Antibody design against a Helicobacter single-stranded DNA-binding protein

The target is the single-stranded DNA-binding protein of Helicobacter sp. WB40, possibly one domain of it: MNKIILCGYLGKDFELVIGKNTYAKTSIAISESREKEGEIVEHTNWIPIIIFGKRAEVAHKYFKKGDKFLGSGKIHTSSFT

The starting antibody Fv, with each chain numbered sequentially: VH: EVQLVESGGGLIQPGGSLRLSCAASGLFSEYDIFHWVRQAPGKGLEWVSVLFFSGLTFYADSVKGRFTISRNNSKNTLYLQMNSLRAEDTAIYYCARWDVKDSESWGQGTLVTVSS VL: DIQMTQSPSSVSASVGDRVTITCRASQGGDYYLAWYQQKPGKAPQLLIYADKKLQSGVPPRFSGSGSGTDFTLTITSLQPEDFASYYCQQDDDDGKETFGGGTKVEIK

In silico complex, binder last:
């Protein structure tokens, strides 16, 4: 099973690319807090996300930088040579 | 205008491996999307794989786990590594490139024949 | 997996005829459809993407229509260079792409 659910805030507006393969990309900021030595320490994970197809246009149209975003999808890894 | 030239096809026995190359005449852009599409003799088109500039890849179920799409940006070359070849992999293999500016390029294809 | 049912498998037509090719997807609504032309011995070429947008350099006698699961390619005045095979194609949620079975347009 390869399924992930993310809830966080958009780091930038979706960049929409329209063509034979349509997609939109951005990053999502997911923050967690923990107490360390009596102080609250914040940690933010930046997760790149990509949306394909007609949903990419919906995402680009309706979401802006800083909006709260809840999404589900699959984890992919990539490498370059 | 970018031109694509495939190479690496040939006759191979079942279970063998081949690496196809697709050389581009110009630099890859961050919006380029690369495909491999194959066509068995006398048959229709079958999509094989896609590579986005980000490195994200997808594969047809018939080749998943056996084929790997990749690229070398410094050589402007796309590859298809084909392992564990089967008779049903016999086809003309085309590479194709699209980008957001409505630019499209195809190679002329390279024949892969898998027979004993 | 998505299934693409393309019809007819072939059509005989004359220059100047209107030709209609249909494509039905087993699932729809989330992804765009593309149409390709392929002449014998040549690589395919993209005609239409995003359901109905013409690729650069494609003559306006080609048009795409439809949405959801049902799509149509229309050639409004068939020319000698249009005798070729035509394929539809769509993506699915797993990033896989599927071509239709093709339609051969032949001279009558």
């Amino acid at each position: 099973m390869n399924k992930i659910i993310l809830c966080g805030y958009l780091g930038k507006d979706f960049e929409l690319v329209i063509g034979k393969n349509t997609y939109a990309k951005t990053s999502i900021a997911i923050s967690e807090s923990r107490e360390k030595e009596g102080e609250i320490v914040e940690h933010t994970n930046w997760i790149p996300i990509i949306i394909f197809g007609k949903r990419a246009e919906v995402a680009h149209k309706y979401f802006k930088k800083g909006d709260k975003f809840l999404g589900s999808g699959k984890i992919h890894t990539s490498s370059f040579t | 205008e970018v031109q694509l030239v495939e190479s690496g096809g040939g006759l191979i026995q079942p279970g063998g491996s081949l690496r196809l190359s697709c050389a581009a005449s110009g630099l890859f852009s961050e919006y380029d999307i690369f495909h491999w599409v194959r066509q068995a003799p006398g048959k229709g088109l079958e999509w094989v794989s896609v590579l986005f500039f980000s490195g994200l890849t997808f594969y047809a179920d018939s080749v998943k786990g056996r084929f790997t799409i990749s690229r070398n940006n410094s050589k402007n070359t796309l590859y298809l590594q084909m392992n564990s070849l089967r008779a049903e992999d016999t086809a003309i293999y085309y590479c194709a490139r699209w980008d957001v500016k409505d630019s499209e390029s195809w190679g002329q294809g390279t024949l892969v024949t898998v027979s004993s | 997996d998505i299934q693409m049912t393309q019809s007819p498998s072939s059509v005989s037509a004359s220059v100047g005829d209107r030709v209609t090719i249909t494509c039905r997807a087993s699932q729809g609504g989330d992804y765009y459809l593309a149409w390709y032309q392929q002449k014998p011995g040549k690589a395919p070429q993209l005609l239409i993407y995003a359901d109905k947008k013409l690729q650069s350099g494609v003559p306006p006698r080609f048009s795409g229509s439809g949405s959801g699961t049902d799509f149509t390619l229309t050639i409004t005045s068939l020319q000698p260079e249009d005798f070729a095979s035509y394929y539809c194609q769509q993506d699915d949620d797993d990033g896989k792409e599927t071509f239709g079975g093709g339609t051969k347009v032949e001279i009558k």

All structures here are computer models, and their effects on binding are predicted rather than measured.

Variant 1. What does light-chain Gly29Thr + Asp91Ala, in CDR-L1 and CDR-L3, do to the starting design? Prediction: binding is essentially unchanged. Gly29 has no steady contact, and threonine only grazes target Lys54. Asp91 lightly brushes target Lys20 and Asn21, which alanine no longer does. Little is gained or lost, and the starting design remains the parent.

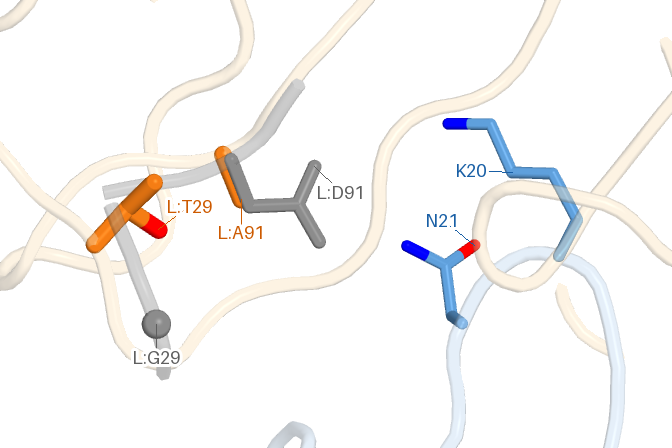
Light-chain Asp91Ala + Gly29Thr with target Lys20 and Asn21; in close-ups, old side chains are gray, new ones orange and target residues blue. Only one of the repeated predictions is pictured each time, with dashes for its possible hydrogen bonds; the text follows the consensus of the predictions, so the two can differ.

Variant 2. How does heavy-chain Tyr31Met + His35Phe, both in CDR-H1, fare? Prediction: binding is reduced. In the parent, Tyr31 hydrogen-bonds to target Glu15 and rests against Val17, while His35 hydrogen-bonds to target Asn21. Neither new side chain is suited to those bonds, which may explain the decline, but the variant cannot be placed reliably on the target. The parent stays.

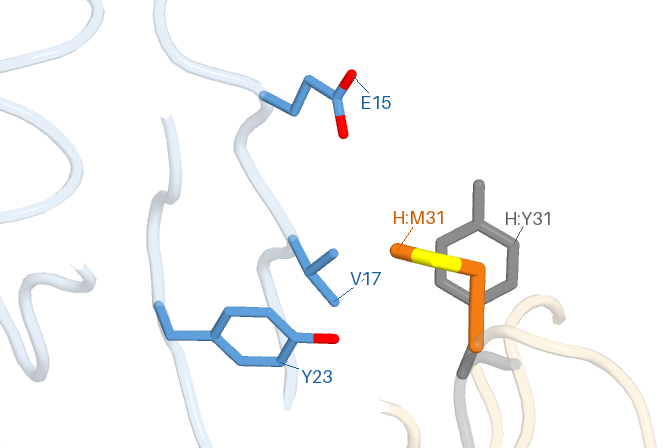
Heavy-chain Tyr31Met with target Glu15, Val17 and Tyr23.

Variant 3. What follows from heavy-chain Phe58Leu + light-chain Asp30Asn, in CDR-H2 and CDR-L1? Prediction: the variant ranks worse and is dropped. Phe58 lies against target Phe52 and His76, and Asp30 forms a salt bridge with target Arg55 and a backbone hydrogen bond with Lys54. Leucine gives up an aromatic face and asparagine a charge. With the new pose uncertain, either could matter.

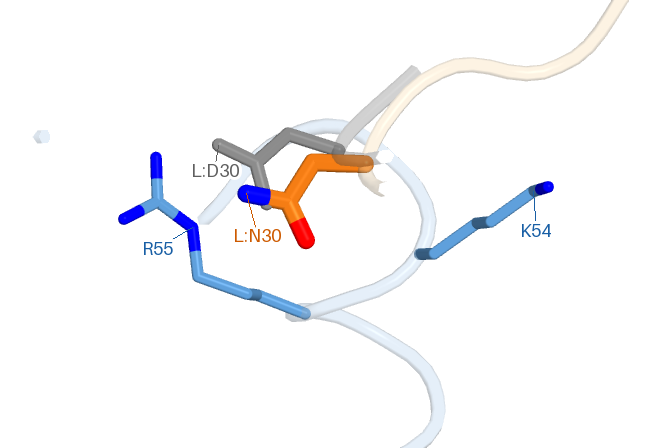
Light-chain Asp30Asn with target Lys54 and Arg55.

Variant 4. How does light-chain Asp51Arg + Asp91Tyr, in CDR-L2 and CDR-L3, compare? Prediction: affinity falls, so the parent is kept. Asp51 forms a salt bridge with target Lys54, which arginine would be expected to repel. Tyrosine at 91 replaces a small acid near target Lys20 with a bulky ring. Repulsion and crowding are both plausible, though no dependable pose confirms either.

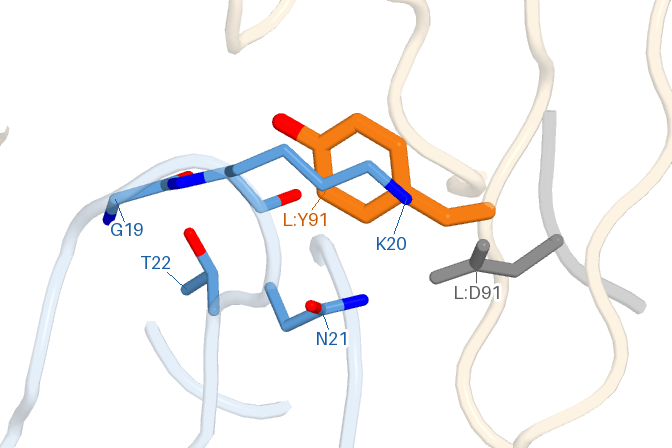
Light-chain Asp91Tyr, overlaid on the parent's pose, with target Gly19, Lys20, Asn21 and Thr22.

Variant 5. What about heavy-chain Glu30Asp in CDR-H1 + light-chain Tyr49Leu in the framework + light-chain Asp91Gly? Prediction: the variant is less likely to bind, by the model, and is set aside. Glu30 sits near the like charge of target Glu15, and aspartate keeps that charge. Leucine removes the ring covering target Gly19, while glycine removes the acid near target Lys20. The pose is too uncertain to separate these effects.

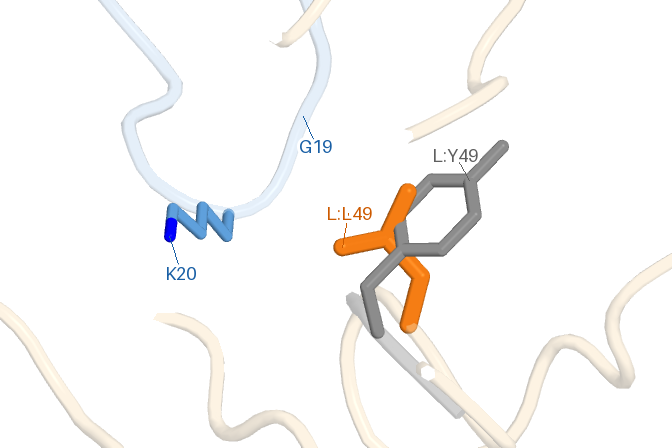
Light-chain Tyr49Leu with target Gly19 and Lys20.

Variant 6. What happens with light-chain Tyr32His, in CDR-L1, + Tyr49Gln? Prediction: binding is reduced, and neither substitution is kept. Tyr32 touches target Thr22, Gly53 and Lys54 and hydrogen-bonds to Glu57, while Tyr49 covers target Gly19. Two smaller, more polar side chains may offer too little surface, but the model cannot settle where they sit.

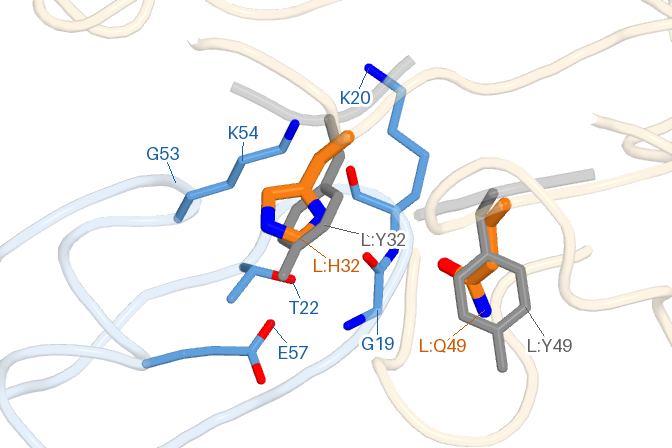
Light-chain Tyr32His + Tyr49Gln, overlaid on the parent's pose, with target Gly19, Lys20, Thr22, Gly53, Lys54 and Glu57.

Variant 7. Where does heavy-chain Phe58Pro + Val100Ile, the latter in CDR-H3, + light-chain Tyr32Gly rank? Prediction: worse than the parent, which stays. Isoleucine modestly enlarges a side chain touching target Val17, glycine removes the Tyr32 side chain entirely, and proline takes away the ring facing target Phe52 and His76. No reliable pose emerges, but this second decline involving Phe58 suggests that its ring is useful.

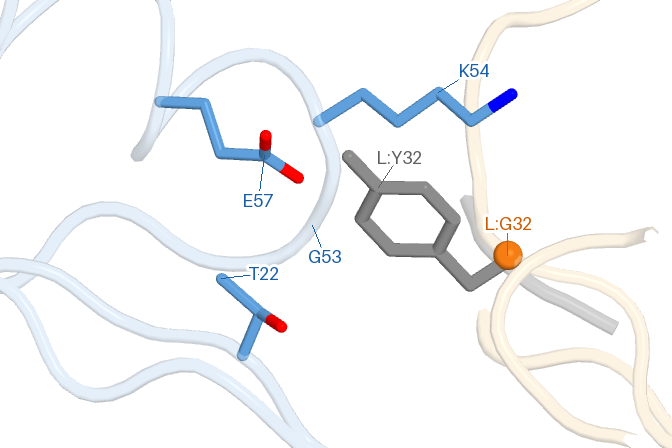
Light-chain Tyr32Gly with target Thr22, Gly53, Lys54 and Glu57.

Variant 8. What is the effect of heavy-chain Tyr31His + light-chain Asp30Gly? Prediction: affinity holds about level, and the parent is retained. Histidine could preserve a ring by target Val17 and a hydrogen bond to Glu15, although the pose is doubtful. Glycine cannot form a salt bridge with target Arg55, so that bridge appears dispensable.

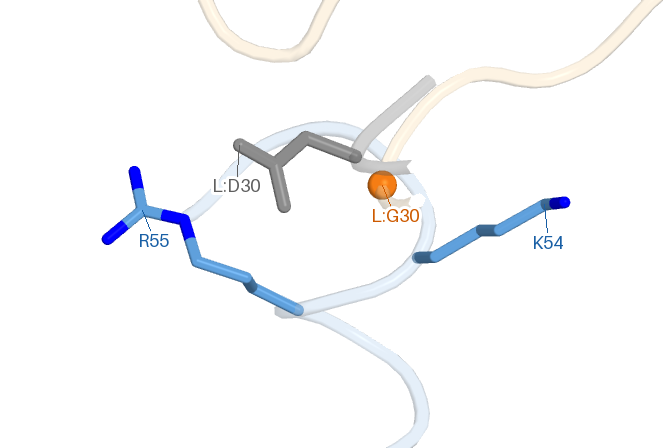
Light-chain Asp30Gly with target Lys54 and Arg55.

Variant 9. What comes of heavy-chain Tyr31Arg + Ile33Phe, in CDR-H1, + light-chain Tyr49Phe + Glu97Tyr, the last in CDR-L3? Prediction: affinity falls, and the variant is discarded. Glu97 forms a salt bridge with target Lys20 and a hydrogen bond with Asn21, and tyrosine cannot supply its charge. Phenylalanine may also crowd target Asn21 and Tyr23, where Ile33 fits. Arg31 replaces the ring by target Glu15 and Val17, and Phe49 drops a hydroxyl near target Gly19. With four changes and an unresolved pose, the cause stays open.

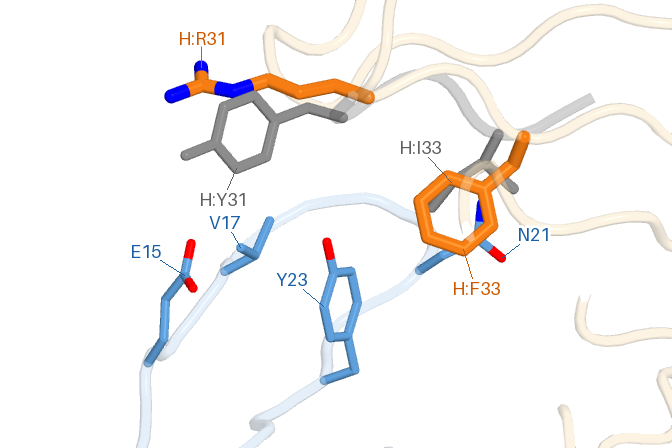
Heavy-chain Ile33Phe + Tyr31Arg with target Glu15, Val17, Asn21 and Tyr23.

Variant 10. How does heavy-chain Glu30Ala + Tyr31Phe + light-chain Asp30Asn + Tyr31Val, all in the first CDRs, perform? Prediction: binding is about the same, and the parent stays. Alanine removes a like charge near target Glu15, while phenylalanine loses the hydroxyl that could bond to it. Light-chain Tyr31 only skims target Lys54, so valine has little to lose. The pose is uncertain and effects may cancel, but tolerance of Asp30Asn here points toward Phe58Leu as the problem in variant 3.

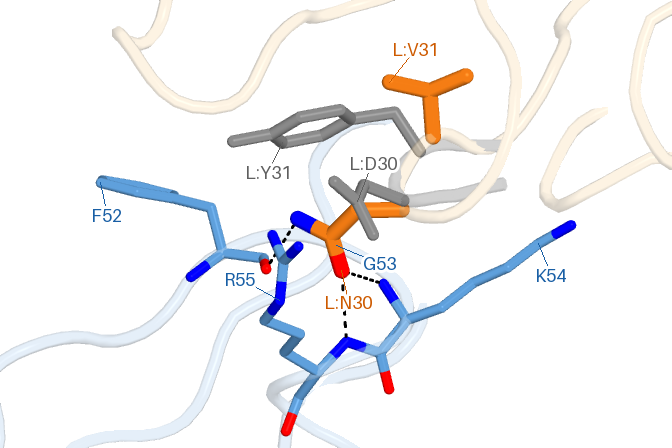
Light-chain Asp30Asn + Tyr31Val with target Phe52, Gly53, Lys54 and Arg55.

Variant 11. What does light-chain Gly95Gln, in CDR-L3, do alone? Prediction: binding is improved. Glycine makes no steady contact, whereas glutamine reaches target Phe52, a ring already touched by heavy-chain Phe52, Leu56 and Phe58. The gain belongs to this one substitution, probably because it covers more of that hydrophobic surface. This variant becomes the parent.

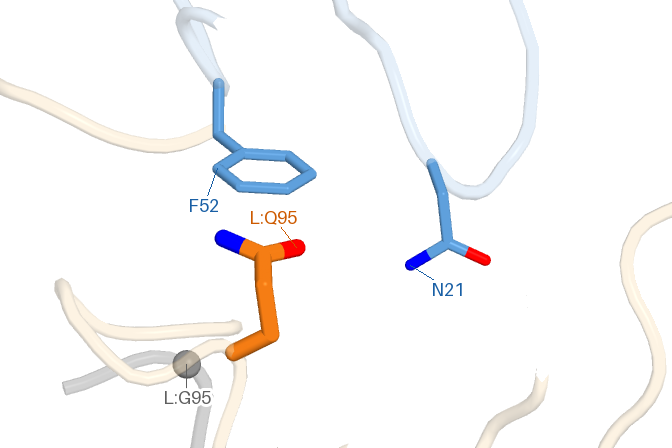
Light-chain Gly95Gln with target Asn21 and Phe52.

Variant 12. What changes with light-chain Tyr49Trp + Asp51Glu? Prediction: the ranking hardly moves. Tryptophan still covers target Gly19 and also reaches Ile18, while glutamate preserves the salt bridge to target Lys54. A larger ring and a longer acid seem to fit without adding a net benefit, so neither is carried forward.

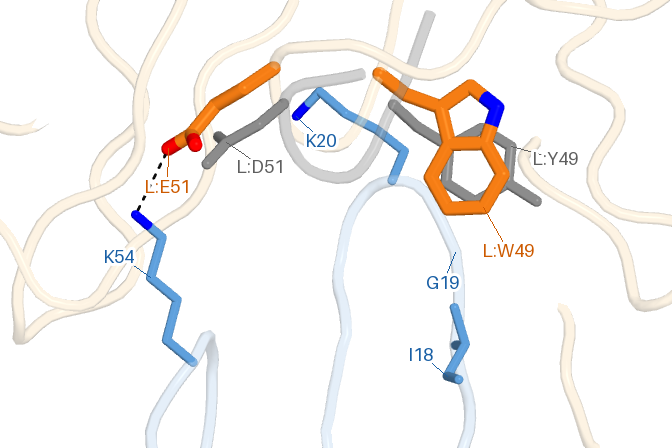
Light-chain Tyr49Trp + Asp51Glu with target Ile18, Gly19, Lys20 and Lys54.

Variant 13. How does heavy-chain Phe52Tyr, in CDR-H2, + light-chain Lys96Ile, in CDR-L3, fare? Prediction: affinity rises, giving a new parent. Tyrosine meets the same target residues as phenylalanine: Asn21, Tyr23 and Phe52. Neither residue at 96 makes steady contact, and light-chain Tyr32 loses touch with target Gly53. These contacts do not explain the gain, though removing a positive charge could suit a lysine-rich site.

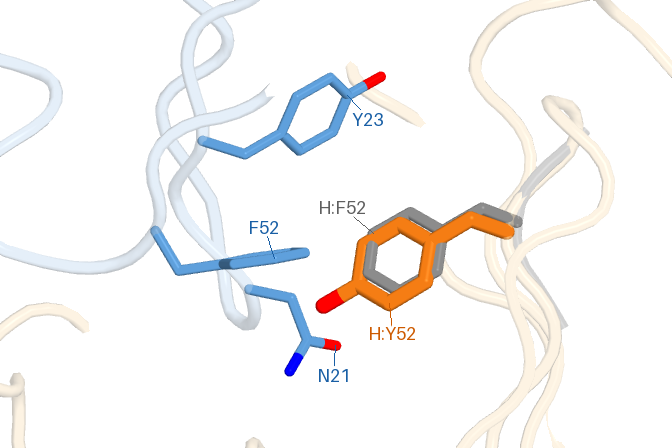
Heavy-chain Phe52Tyr with target Asn21, Tyr23 and Phe52.

Variant 14. What results from heavy-chain Tyr31Phe + light-chain Tyr32Glu? Prediction: the variant ranks worse and is not kept. Phe31 retains target Val17 but loses its contact and hydrogen bond with Glu15. Glu32 hydrogen-bonds to target Thr22 and touches Gly53 and Lys54, but replaces a hydrogen bond to Glu57 with a like-charge encounter. Light-chain Tyr31 also loses target Phe52 and Gly53. Since heavy-chain Tyr31Phe was tolerated in variant 10, the repulsion is the likelier cause.

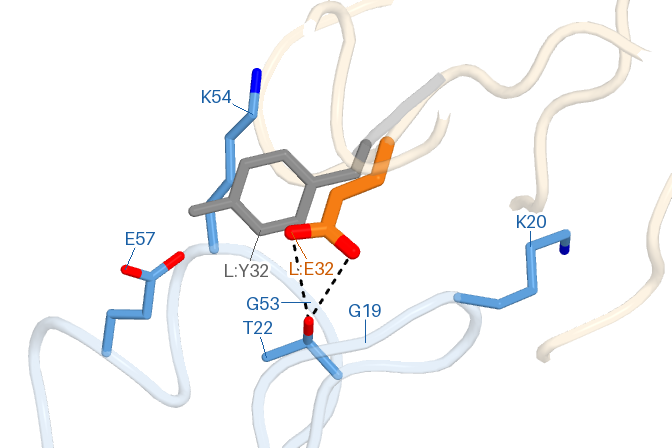
Light-chain Tyr32Glu with target Gly19, Lys20, Thr22, Gly53, Lys54 and Glu57.

Variant 15. What does heavy-chain Phe53Pro + Ser54Phe do in CDR-H2? Prediction: the variant is more likely to bind, by the model, and becomes the parent. Phe53 and Ser54 only skim the target around Phe80. Now Pro53 grazes target Tyr23, while Phe54 settles against Tyr23, Lys25 and Ile50. Moving the ring along one position seems to give it more nonpolar surface, although neither substitution is tested alone. Elsewhere, heavy-chain Glu30 moves away from target Glu15, heavy-chain Tyr31 loses packing against Glu15 and Val17, and light-chain Tyr32 and Tyr49 gain target Gly53 and Lys20, respectively.

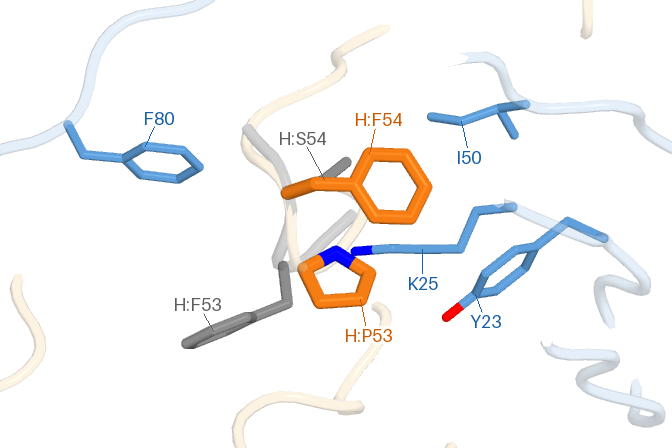
Heavy-chain Ser54Phe + Phe53Pro with target Tyr23, Lys25, Ile50 and Phe80.

Variant 16. How does light-chain Tyr49Thr + Asp51Phe compare? Prediction: binding is reduced, so the parent stands. Threonine keeps contact with target Gly19 and Lys20, but phenylalanine merely leans on target Lys54 where aspartate formed a salt bridge. Light-chain Asp30 also loses its backbone bond to that lysine, among other shifts. Charge loss at 51 fits the results with arginine and glutamate, though the smaller residue at 49 may contribute.

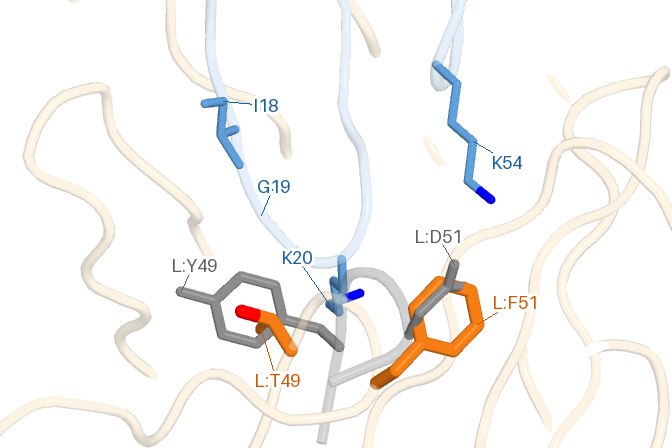
Light-chain Tyr49Thr + Asp51Phe with target Ile18, Gly19, Lys20 and Lys54.

Variant 17. What follows from heavy-chain Ile33Val + Asp102Asn, the latter in CDR-H3, + light-chain Gly29Ser + Tyr31Gly? Prediction: affinity rises, and all four are carried forward. Val33 keeps target Asn21 and Tyr23. Asn102 touches target Gly19 and hydrogen-bonds to the Lys20 backbone, where aspartate had no steady contact. Ser29 and Gly31 only brush target Lys54, and the Tyr31 contacts with target Phe52 and Gly53 disappear. Heavy-chain Glu30 gains a salt bridge to target Lys25 while returning near Glu15. The new polar bonds may outweigh the lost packing, but no substitution can take sole credit.

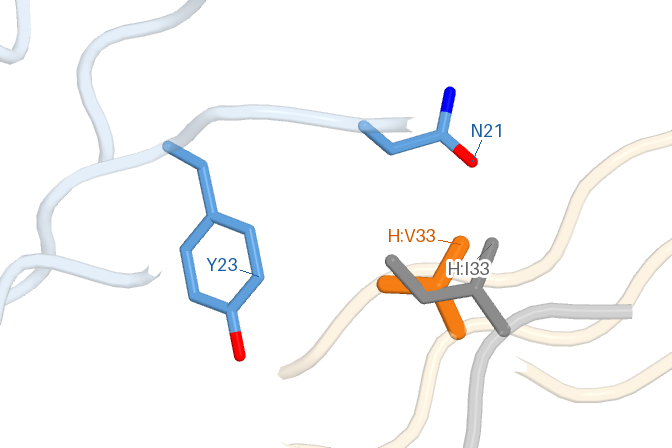
Heavy-chain Ile33Val with target Asn21 and Tyr23.

Variant 18. What about heavy-chain Thr57Ser, in CDR-H2, + Val100Glu + light-chain Tyr32Gln? Prediction: the variant ranks better and becomes the parent. Position 57 makes no steady contact either way, and position 100 still only grazes target Val17. Gln32 gives up the tyrosine's packing and its bond to target Glu57, just brushing Gly53, and light-chain Asp30 loses its bridge to target Arg55. Meanwhile, heavy-chain Tyr31 gains target Val17 and Pro53 gains target Ile50. The substituted residues' own contacts do not explain the improvement, which may reflect better seating of the heavy chain.

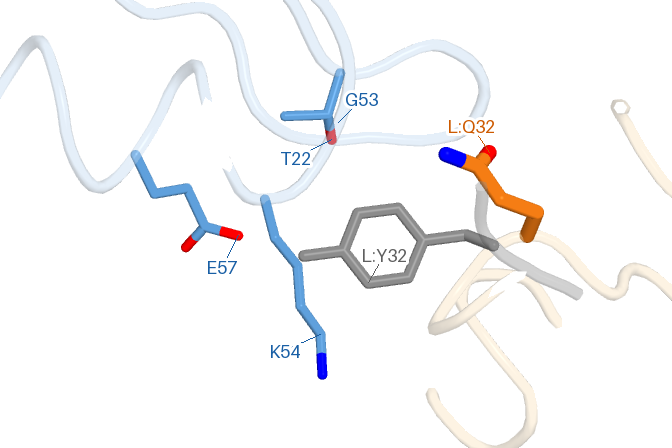
Light-chain Tyr32Gln with target Thr22, Gly53, Lys54 and Glu57.

The best design is variant 18, which also carries the substitutions of variants 11, 13, 15 and 17. Its predicted binding is far better than the start's, and its interface is modelled with confidence. Its sequence is: VH: EVQLVESGGGLIQPGGSLRLSCAASGLFSEYDVFHWVRQAPGKGLEWVSVLYPFGLSFYADSVKGRFTISRNNSKNTLYLQMNSLRAEDTAIYYCARWDEKNSESWGQGTLVTVSS VL: DIQMTQSPSSVSASVGDRVTITCRASQGSDGQLAWYQQKPGKAPQLLIYADKKLQSGVPPRFSGSGSGTDFTLTITSLQPEDFASYYCQQDDDDQIETFGGGTKVEIK

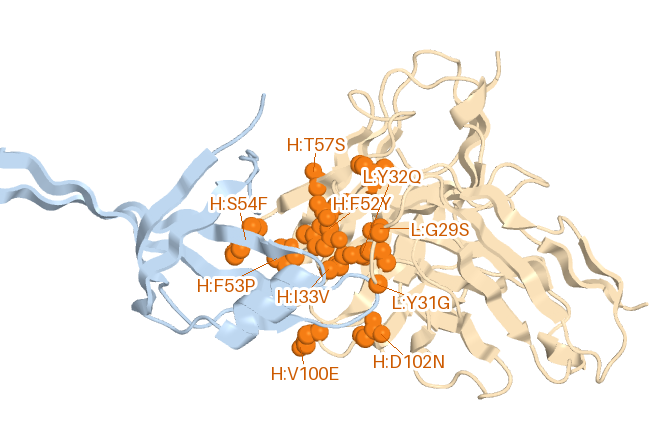
The final complex, with the target in pale blue, the binder in pale orange and side chains that differ from the start as orange spheres.

The predictions favor broad, mostly nonpolar coverage of target Tyr23, Ile50, Phe52, His76 and Phe80. The heavy chain provides it with aromatic rings at 52, 54 and 58 and aliphatic side chains at 33, 53 and 56, helped by light-chain Gln95 against target Phe52. Alongside, heavy-chain Tyr31 hydrogen-bonds to target Glu15 and covers Val17.

They also favor enclosing target Lys20 and Asn21. Light-chain Asp91 and Glu97 form salt bridges with the lysine, and Gln89 hydrogen-bonds to it. Light-chain Tyr36, Leu46 and Tyr49 and heavy-chain Trp98 surround it, while heavy-chain Asn102 bonds to its backbone. Target Asn21 takes hydrogen bonds from heavy-chain His35 and Tyr52 and light-chain Glu97. Acids at heavy-chain 30 and light-chain 94 pair with target Lys25 and Lys74.

The predictions argue against an acid at light-chain 32 near target Glu57, and against losing the ring at heavy-chain 58 or the polar partners of target Lys20 and Asn21. They also disfavor shrinking light-chain Tyr49 or removing the charge at light-chain 51, although that residue's salt bridge is not among the final contacts. All these cautions come from combined substitutions and remain inferences. CDR-L1 contacts around target Lys54 and Arg55 appear the most expendable.